# Mutating an antibody Fv against an HMA domain-containing protein

The target is an HMA domain-containing protein from unclassified Actinomycetota.

Target sequence: MDAVHIRTHGLEDDECAARVEMSICHLDGVASVIAVKSLDITSVLYFEDRVAPEDLLRAVRDAGFDAEIVRPEALAVAS

Starting Fv, with each chain numbered sequentially: VH: QVQLVQSGAEVKKPGASVKVSCETSGYTSTGSSVSWVRQAPGHGLEWMGWIYTYDGDTNYAQKLQGRVTMTTDTSTSTAYMELRSLRSDDTAVYYCARGEGINQLLAYWGQGTLVTVSS VL: DIQMTQSPSSVSASVGDRVTITCRASQGVFILLAWFQHKPGKAPKLLIYAAHQLQSGVPSRFSGSGSGTDFTLTISSLQPEDFATYYCQQMDSETYTFGQGTRLEIK

The two are predicted to dock like this:
């Protein structure tokens, strides 16, 4: 099991967060998903033998959000 | 609204086993997880493990490996935690907890089940 | 497992005071840190998730900050009902370890 953090542009309210979480929760191999409005970040725990980060990224984009995988160094500056 | 109701208090002797149940109502999501957390007298919260209700996959705290088994019964919306080879330091209040949908934030907690292990 | 160390172990403060509790992870956990309030005889209550996101129904006097290894919980104006033990929990690994707790006593 591994974690991936996805910059999710435009998480403006609870409906946006729920939409992202809903899109990801339908993927096989997702253990946990949290969309964080205040940081524009979606954090996912997943089983790496069942789902790939690219699939998670696609699910965020399918929910209607521009997205990219976050490098931890970049986010540490923002907090 | 989500409610978690746990089985009643238990008194056990060292070497026995205990199985605590946790029934969820008002919860409709598949693929959710249930965590088990305990607190011994005079100690802090200790995470024991979780079970993923979607496929029954489990992950246990390292110190409990080999002594704990977590299961689910989807037909009754009930999760179970069994702890074997009980010792006196297993005396604790045992909680089940879960999040909303698939997130593993422990937003909803059961009332707790006291398990006492004494000779 | 990731070790979570809280500081201080206990604190006494007066109503209206600003209180800060810290939590340090033995390795980076990004922002996947939660704060809980626990009162005797009750189940723990989730206050903060993702290091700084306030849980629904939690008063705005509670706030969280940090990322990586160092995190804080702040109560901006302490109320009598805030007497409790506070725990951090990391959620960035297969195991969801708690800190040892910080007991808040109100003078």
């Amino acid at each position: 099991m591994d974690a991936v953090h996805i910059r999710t542009h435009g998480l403006e309210d609870d409906e946006c967060a729920a939409r992202v979480e809903m899109s990801i929760c339908h993927l096989d191999g997702v253990a946990s998903v949290i969309a964080v409005k205040s940081l524009d970040i979606t954090s996912v725990l997943y089983f790496e033998d069942r789902v790939a980060p690219e699939d998670l990224l696609r699910a965020v984009r399918d929910a209607g959000f521009d997205a990219e995988i976050v490098r931890p160094e970049a986010l540490a500056v923002a907090s | 609204q989500v409610q978690l109701v746990q089985s009643g208090a238990e008194v056990k002797k060292p070497g026995a086993s205990v199985k605590v149940s946790c029934e969820t109502s008002g919860y409709t999501s598949t693929g959710s997880s249930v965590s088990w957390v305990r607190q011994a007298p005079g100690h802090g919260l200790e995470w024991m493990g979780w079970i993923y209700t979607y496929d029954g996959d489990t992950n246990y705290a390292q110190k409990l490996q080999g002594r704990v088994t977590m299961t689910t019964d989807t037909s009754t919306s009930t999760a179970y935690m069994e702890l074997r080879s009980l010792r006196s330091d297993d005396t604790a209040v045992y909680y089940c907890a879960r999040g909303e949908g698939i997130n593993q934030l422990l937003a909803y907690w059961g009332q707790g089940t006291l398990v006492t292990v004494s000779s | 497992d990731i070790q979570m160390t809280q500081s201080p172990s206990s604190v006494s403060a007066s109503v209206g005071d600003r209180v800060t509790i810290t939590c340090r992870a033995s390795q980076g956990v990004f922002i996947l840190l939660a704060w809980f309030q626990h009162k005797p005889g009750k189940a723990p209550k989730l206050l903060i998730y993702a290091a700084h996101q306030l849980q629904s129904g939690v008063p705005s006097r509670f706030s969280g900050s940090g990322s990586g290894t160092d995190f804080t919980l702040t109560i901006s104006s302490l109320q009598p009902e805030d007497f409790a033990t506070y725990y951090c929990q990391q959620m960035d690994s297969e195991t969801y370890t708690f800190g040892q707790g910080t007991r808040l006593e109100i003078k």

All structures here are computed, and every statement about binding is a prediction from a modelled interface, not a measurement.

## Heavy CDR3 and the light loops

The first variant combined heavy Q104L in CDR3 with light L32M in CDR1. The starting Fv had no reliable pose, so neither old residue had known contacts. Predicted affinity was higher, and this became the best design so far. Heavy L104 lay against target S32 and hydrogen-bonded to it through its own backbone, while light M32 rested on target H5 and S43. Leucine and flexible methionine may both suit these strand surfaces, though their effects can't be separated.

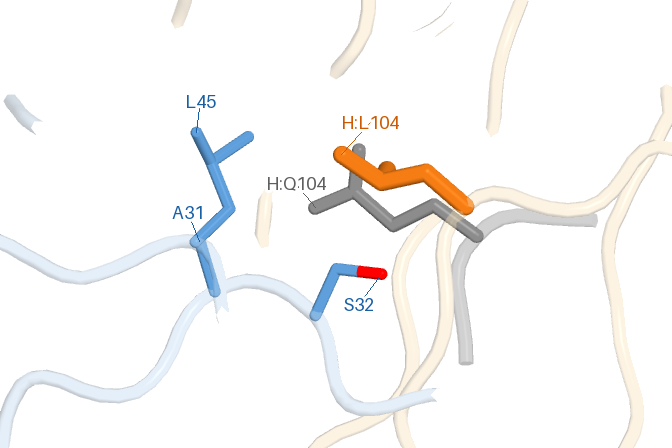
Heavy Q104L near target A31, S32 and L45, with the old side chain gray, the new one orange and target residues blue. These views use one predicted model apiece and draw its polar contacts as dashes; the text follows the consensus of the predictions, so the two can differ.

Light H52W/E94Y changed a CDR2 histidine lying against target L39 and a CDR3 glutamate touching target M1. The modelled interaction got much weaker. No credible pose remained, perhaps because one or both larger aromatics lacked room.

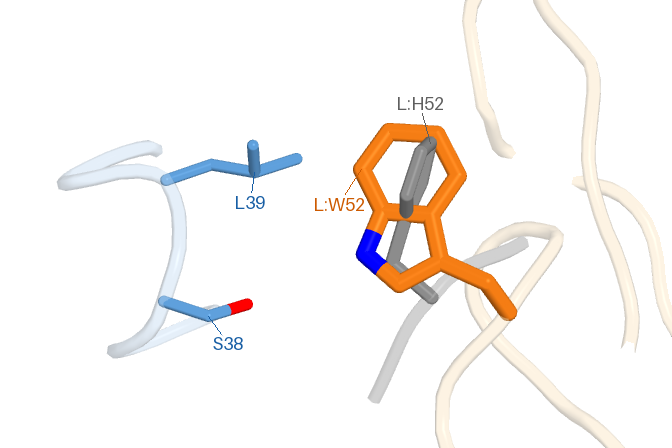
Light H52W beside target S38 and L39.

## Heavy CDR2 and the rim around target L39

In heavy D55E/N103W, the CDR2 aspartate had formed a salt bridge with target R50, and the CDR3 asparagine had grazed target S32, V33 and I34. The pair scored below the best design so far, and its placement was uncertain. Glutamate keeps the charge but could shift the bridge's geometry, and tryptophan might crowd the strand.

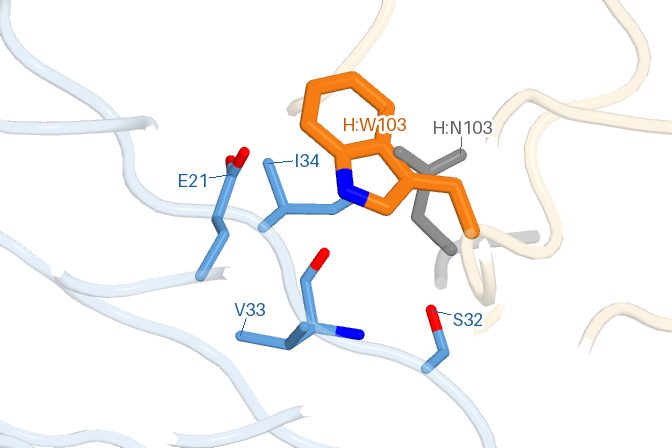
Heavy N103W with target E21, S32, V33 and I34.

Next came heavy D57F with light I31L, replacing residues that touched target F47 and L39, respectively. This variant was predicted to bind worse and had no dependable pose. Phenylalanine beside target F47 sounds attractive, but it removes a negative charge near target R50, which may have mattered more.

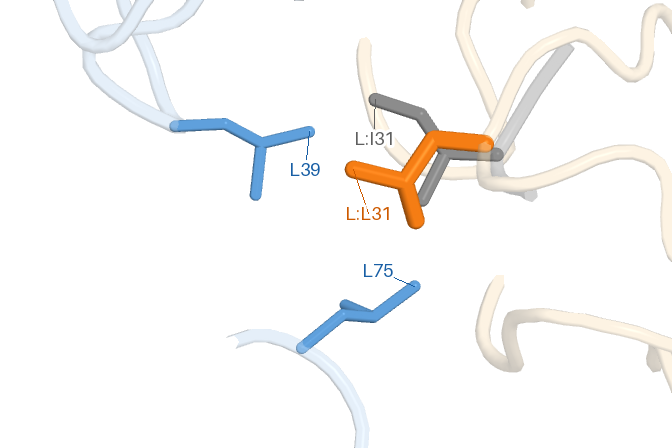
Light I31L near target L39 and L75.

Heavy Y52W was paired with light I31V. The tyrosine had hydrogen-bonded to the backbone of target V30, and the isoleucine had leaned on target L39. Predicted affinity fell. Light V31 still reached target L39, but heavy W52 lay on target A31 without the old bond. Heavy I102 also lost its contact with target V30 and its backbone bond to target V33, suggesting that the bigger ring disturbed the neighbouring loop.

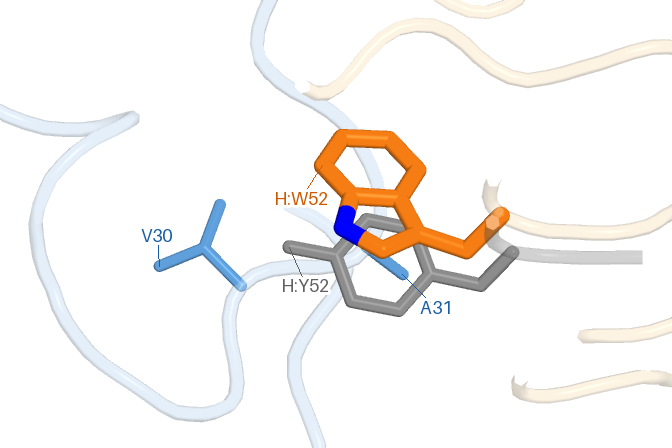
Heavy Y52W next to target V30 and A31.

## The target's sheet, from H5 to I34

Light F30G/D92P altered a CDR1 ring that covered target H5, I41, P72 and L75, plus a CDR3 aspartate that brushed target A3 and H5. The variant scored below the best design so far and could not be placed reliably. Glycine gives up that whole patch of contact and proline constrains the loop, so either could be responsible.

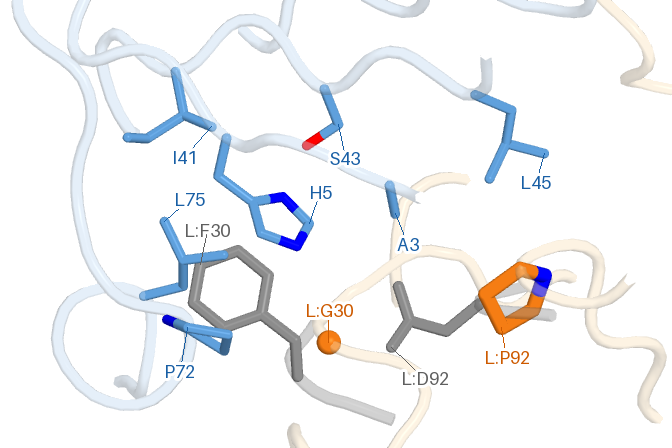
Light F30G/D92P with target A3, H5, I41, S43, L45, P72 and L75.

Heavy N103M with light D92L made two polar positions hydrophobic. The asparagine had only skimmed target S32 to I34, and the aspartate target A3 and H5. Predicted affinity dropped sharply, leaving no trustworthy pose. Such faint contacts don't explain the loss, though these side chains may have helped through solvation or loop shape.

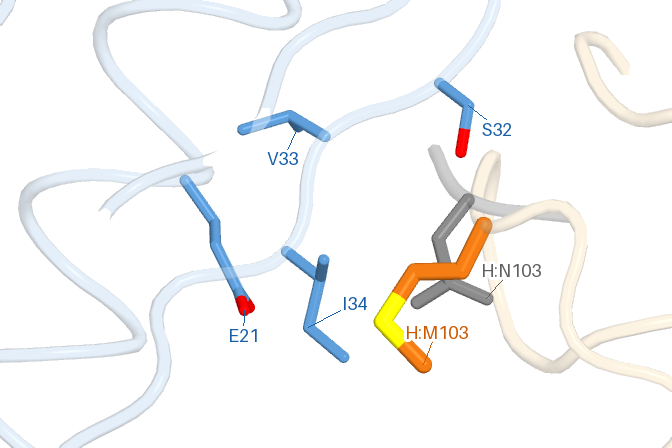
Heavy N103M alongside target E21, S32, V33 and I34.

Heavy L104F and light Y49D changed the leucine on target S32 and a framework tyrosine lying against target I34. The modelled interaction became far weaker, and the model settled on no clear pose. Putting a charge against isoleucine is a plausible cause, as is forcing a ring into the leucine's space.

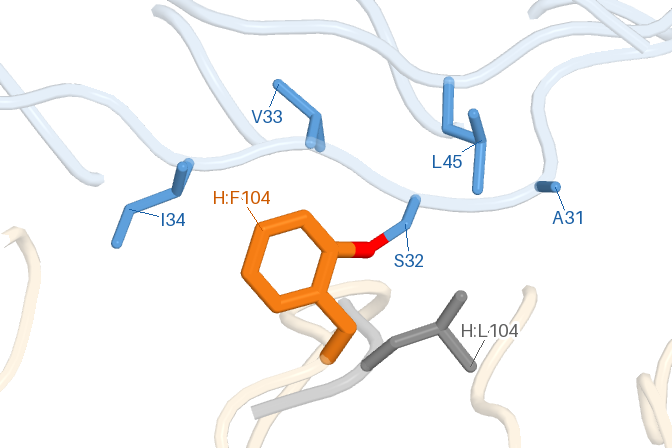
Heavy L104F near target A31, S32, V33, I34 and L45.

## The light loops over target S38 to L45

Light I31H/Q53E/Y96F touched all three light CDRs. The isoleucine had contacted target L39, the glutamine had grazed target V36, K37 and S38, and the tyrosine had just reached target L45. The variant was predicted to bind much better and became the best design so far.

Light H31 now nestled against target H5, L39 and I41 and hydrogen-bonded to target S43. Light E53 lay on target V36 and bonded to target S38, and light F96 settled onto target L45. Heavy W50 gained target F47, while heavy I102 lost target V30 and light F30 lost target I41. Histidine offers a flat ring and a polar group together, which isoleucine, leucine and valine cannot, and dropping tyrosine's hydroxyl may suit a leucine partner. The credit belongs to the three as a set.

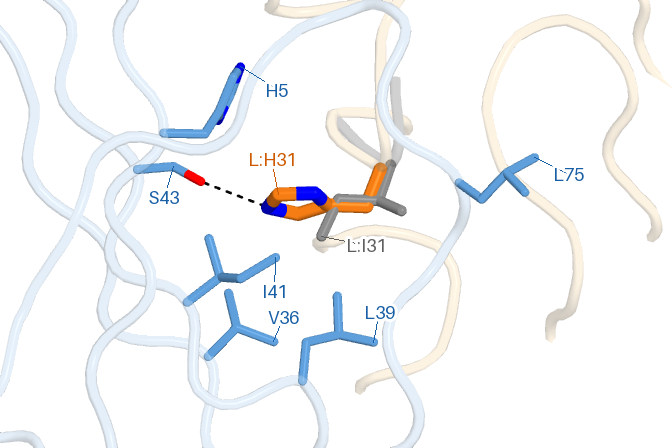
Light I31H among target H5, V36, L39, I41, S43 and L75.

## Heavy CDR3 along target V33 and I34

Heavy I102F/A107G came with light F30Y. Heavy I102 had touched target C25 and paired backbone to backbone with target V33, heavy A107 had no lasting contact, and light F30 sat on target H5 and P72. Predicted affinity was about the same, so the mutations were not kept. Heavy F102 preserved both interactions, and heavy G107 stayed off the target. Light Y30 added target L75, but light Y49 lost target I34, so small gains and losses may have cancelled.

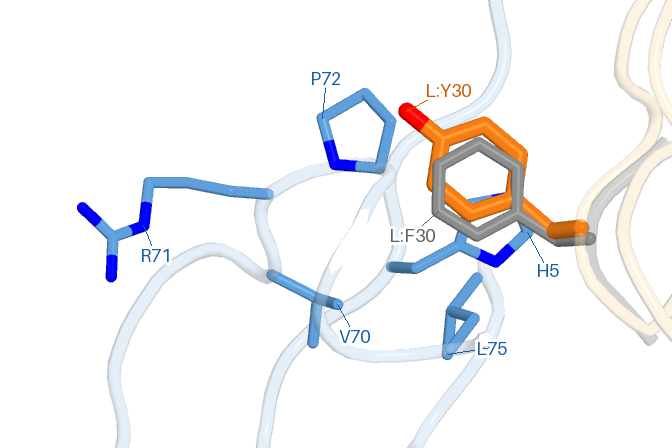
Light F30Y with target H5, V70, R71, P72 and L75.

Heavy I102N revisited the residue touching target C25 and V33, alongside light T95P at a CDR3 position with no steady target contact. The modelled interaction got stronger, making this the best design so far. Heavy N102 kept the same contacts, and light P95 made no steady ones. Light F96 gained target M1, while heavy D57 left target F47. The contacts don't clearly explain the gain, although proline may have stiffened light CDR3. The backbone bond from heavy 102 had now held with three quite different side chains.

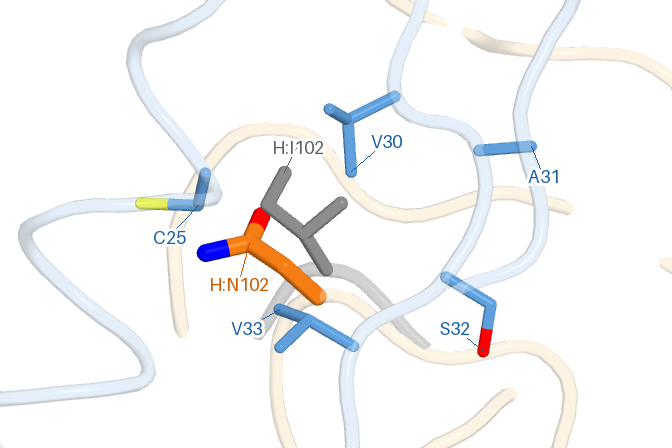
Heavy I102N beside target C25, V30, A31, S32 and V33.

In heavy V34I/L105I, the CDR1 valine had no regular target partner, and the CDR3 leucine rested on target I34. The variant scored level with the best design so far and was set aside. Heavy I34 remained out of contact and heavy I105 still met target I34, so a similar aliphatic shape apparently served as well.

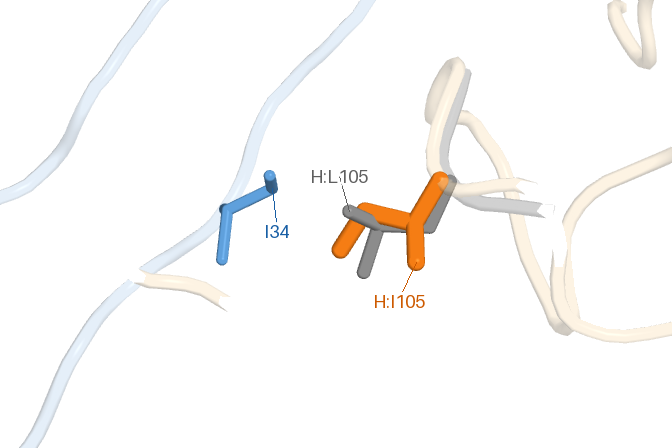
Heavy L105I against target I34.

Heavy L105P with light M32Y replaced that same leucine on target I34 and the methionine on target H5 and S43. It was predicted to bind far worse, with no convincing pose. Proline could have distorted the loop right beside the backbone bond from heavy L104, or the rigid tyrosine may not have fitted where methionine could bend.

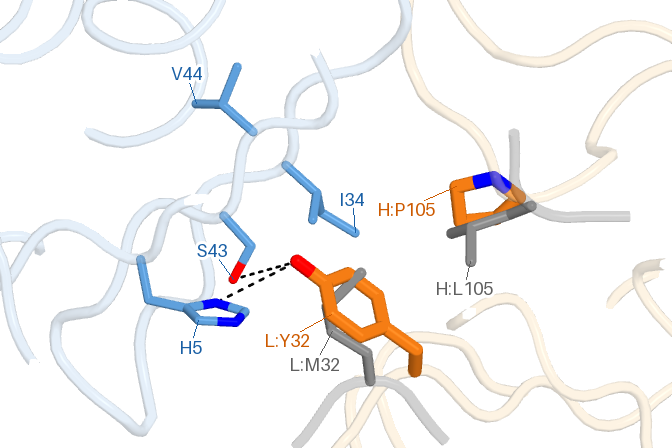
Light M32Y and heavy L105P with target H5, I34, S43 and V44.

## Around target H5, V36 and S38

Light M91L/D92E changed neighbours in CDR3. The methionine had only brushed target L45, and the aspartate by now hydrogen-bonded to target H5. Predicted affinity rose, and the pair joined the best design so far. Light L91 still grazed target L45, light E92 kept the bond, and light H52 gained a hydrogen bond to target S38. Glutamate's extra reach may have let the light chain seat more comfortably, but neither mutation was tested alone.

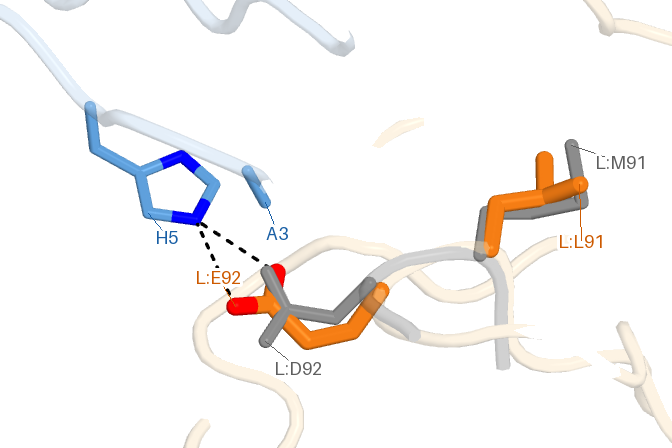
Light D92E and M91L near target A3 and H5.

Heavy L105F was combined with light F30Q/A50L. The old residues had touched target I34 (heavy L105), target H5, P72 and L75 (light F30), and target V36 (light A50, in CDR2). The variant scored far below the best design so far.

Heavy F105 stayed on target I34, and light L50 reached target I34 and V36, but light Q30 retained only target H5. Light Y49, H52 and E53 lost their packing on target I34, L39 and V36, respectively. New contacts did appear: backbone bonds from heavy N102 to target S32 and from light E92 to target A3, and heavy L104 against target L45. These were probably outweighed by uncovering target P72 and L75, by crowding around target I34, or both.

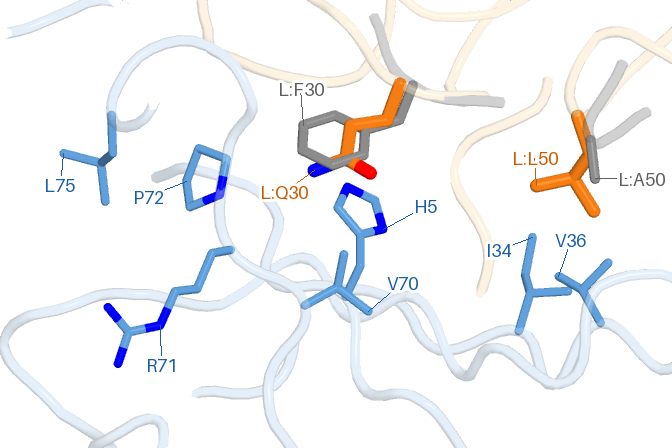
Light F30Q/A50L with target H5, I34, V36, V70, R71, P72 and L75.

Light A50V/E94V changed the alanine on target V36 and the glutamate on target M1. The modelled interaction was essentially unchanged, and the pair was not carried forward. Light V50 touched target I34 and V36, while light Y49 and E53 lost those respective contacts and light V94 only skimmed target M1. As with leucine, a larger residue at light 50 seemed to take over its neighbours' contacts.

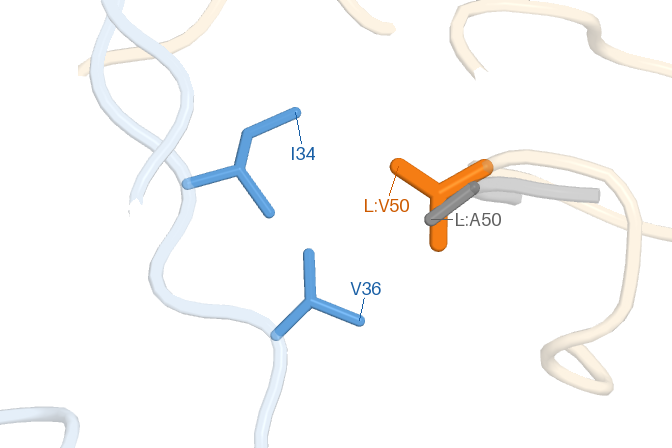
Light A50V next to target I34 and V36.

Heavy T53P with light H52S replaced a CDR2 threonine lacking steady contacts and the histidine that bonded to target S38 and lay on target L39. Predicted affinity hardly moved, so the best design so far stood. Heavy P53 stayed clear of the target, light S52 only grazed target S38, and heavy Y52 lost its bond to target V30. The contacts don't explain the tie, but they suggest that neither hydrogen bond was essential.

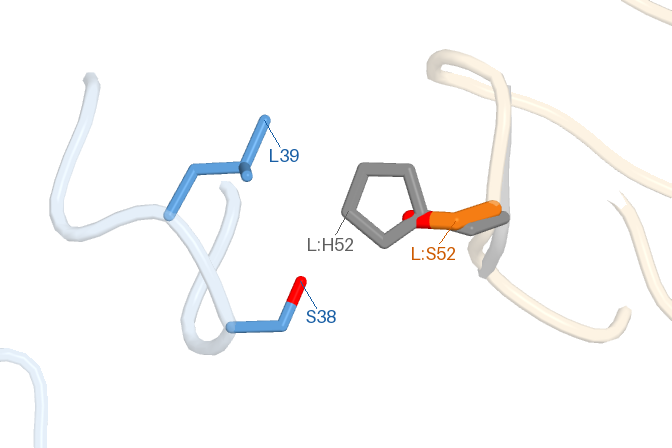
Light H52S beside target S38 and L39.

## What the predictions favor

The best design overall carried heavy I102N/Q104L and light I31H/L32M/Q53E/M91L/D92E/T95P/Y96F. It had a confident modelled interface and was predicted to bind far better than the start.

Final sequence: VH: QVQLVQSGAEVKKPGASVKVSCETSGYTSTGSSVSWVRQAPGHGLEWMGWIYTYDGDTNYAQKLQGRVTMTTDTSTSTAYMELRSLRSDDTAVYYCARGEGNNLLLAYWGQGTLVTVSS VL: DIQMTQSPSSVSASVGDRVTITCRASQGVFHMLAWFQHKPGKAPKLLIYAAHELQSGVPSRFSGSGSGTDFTLTISSLQPEDFATYYCQQLESEPFTFGQGTRLEIK

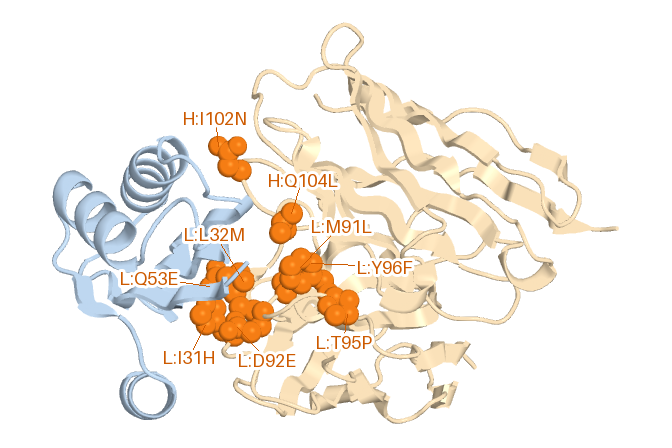
The whole final complex, with the target pale blue, the binder pale orange and side chains that differ from the start as orange spheres.

The predictions favor a heavy CDR3 that runs along target S32 to I34, with backbone hydrogen bonds from heavy 102 and 104. Heavy 102 accepted varied side chains, while the best design had asparagine at heavy 103 and leucine at heavy 104. Target I34 suited leucine or isoleucine at heavy 105, with light Y49 alongside. Nearby, heavy W50 covered target M1, A31 and F47, and heavy D55 and D57 formed salt bridges with target R50.

On the light chain, they favor an aromatic at 30 over target P72 and L75, a histidine at 31 that both packs and bonds to target S43, and a flexible methionine at 32. Light E53 and E92 suited target S38 and H5, and light F96, preceded by proline, suited target M1 and L45.

The changes to be wary of are losing the ring at light 30, removing the acids at light 92 or heavy 57, putting charge at light 49 or proline at heavy 105, and adding bulky aromatics at heavy 52 or 103 to 105, or at light 32, 52 or 94. All came in combinations, so each is a suspect in a predicted loss rather than a proven cause.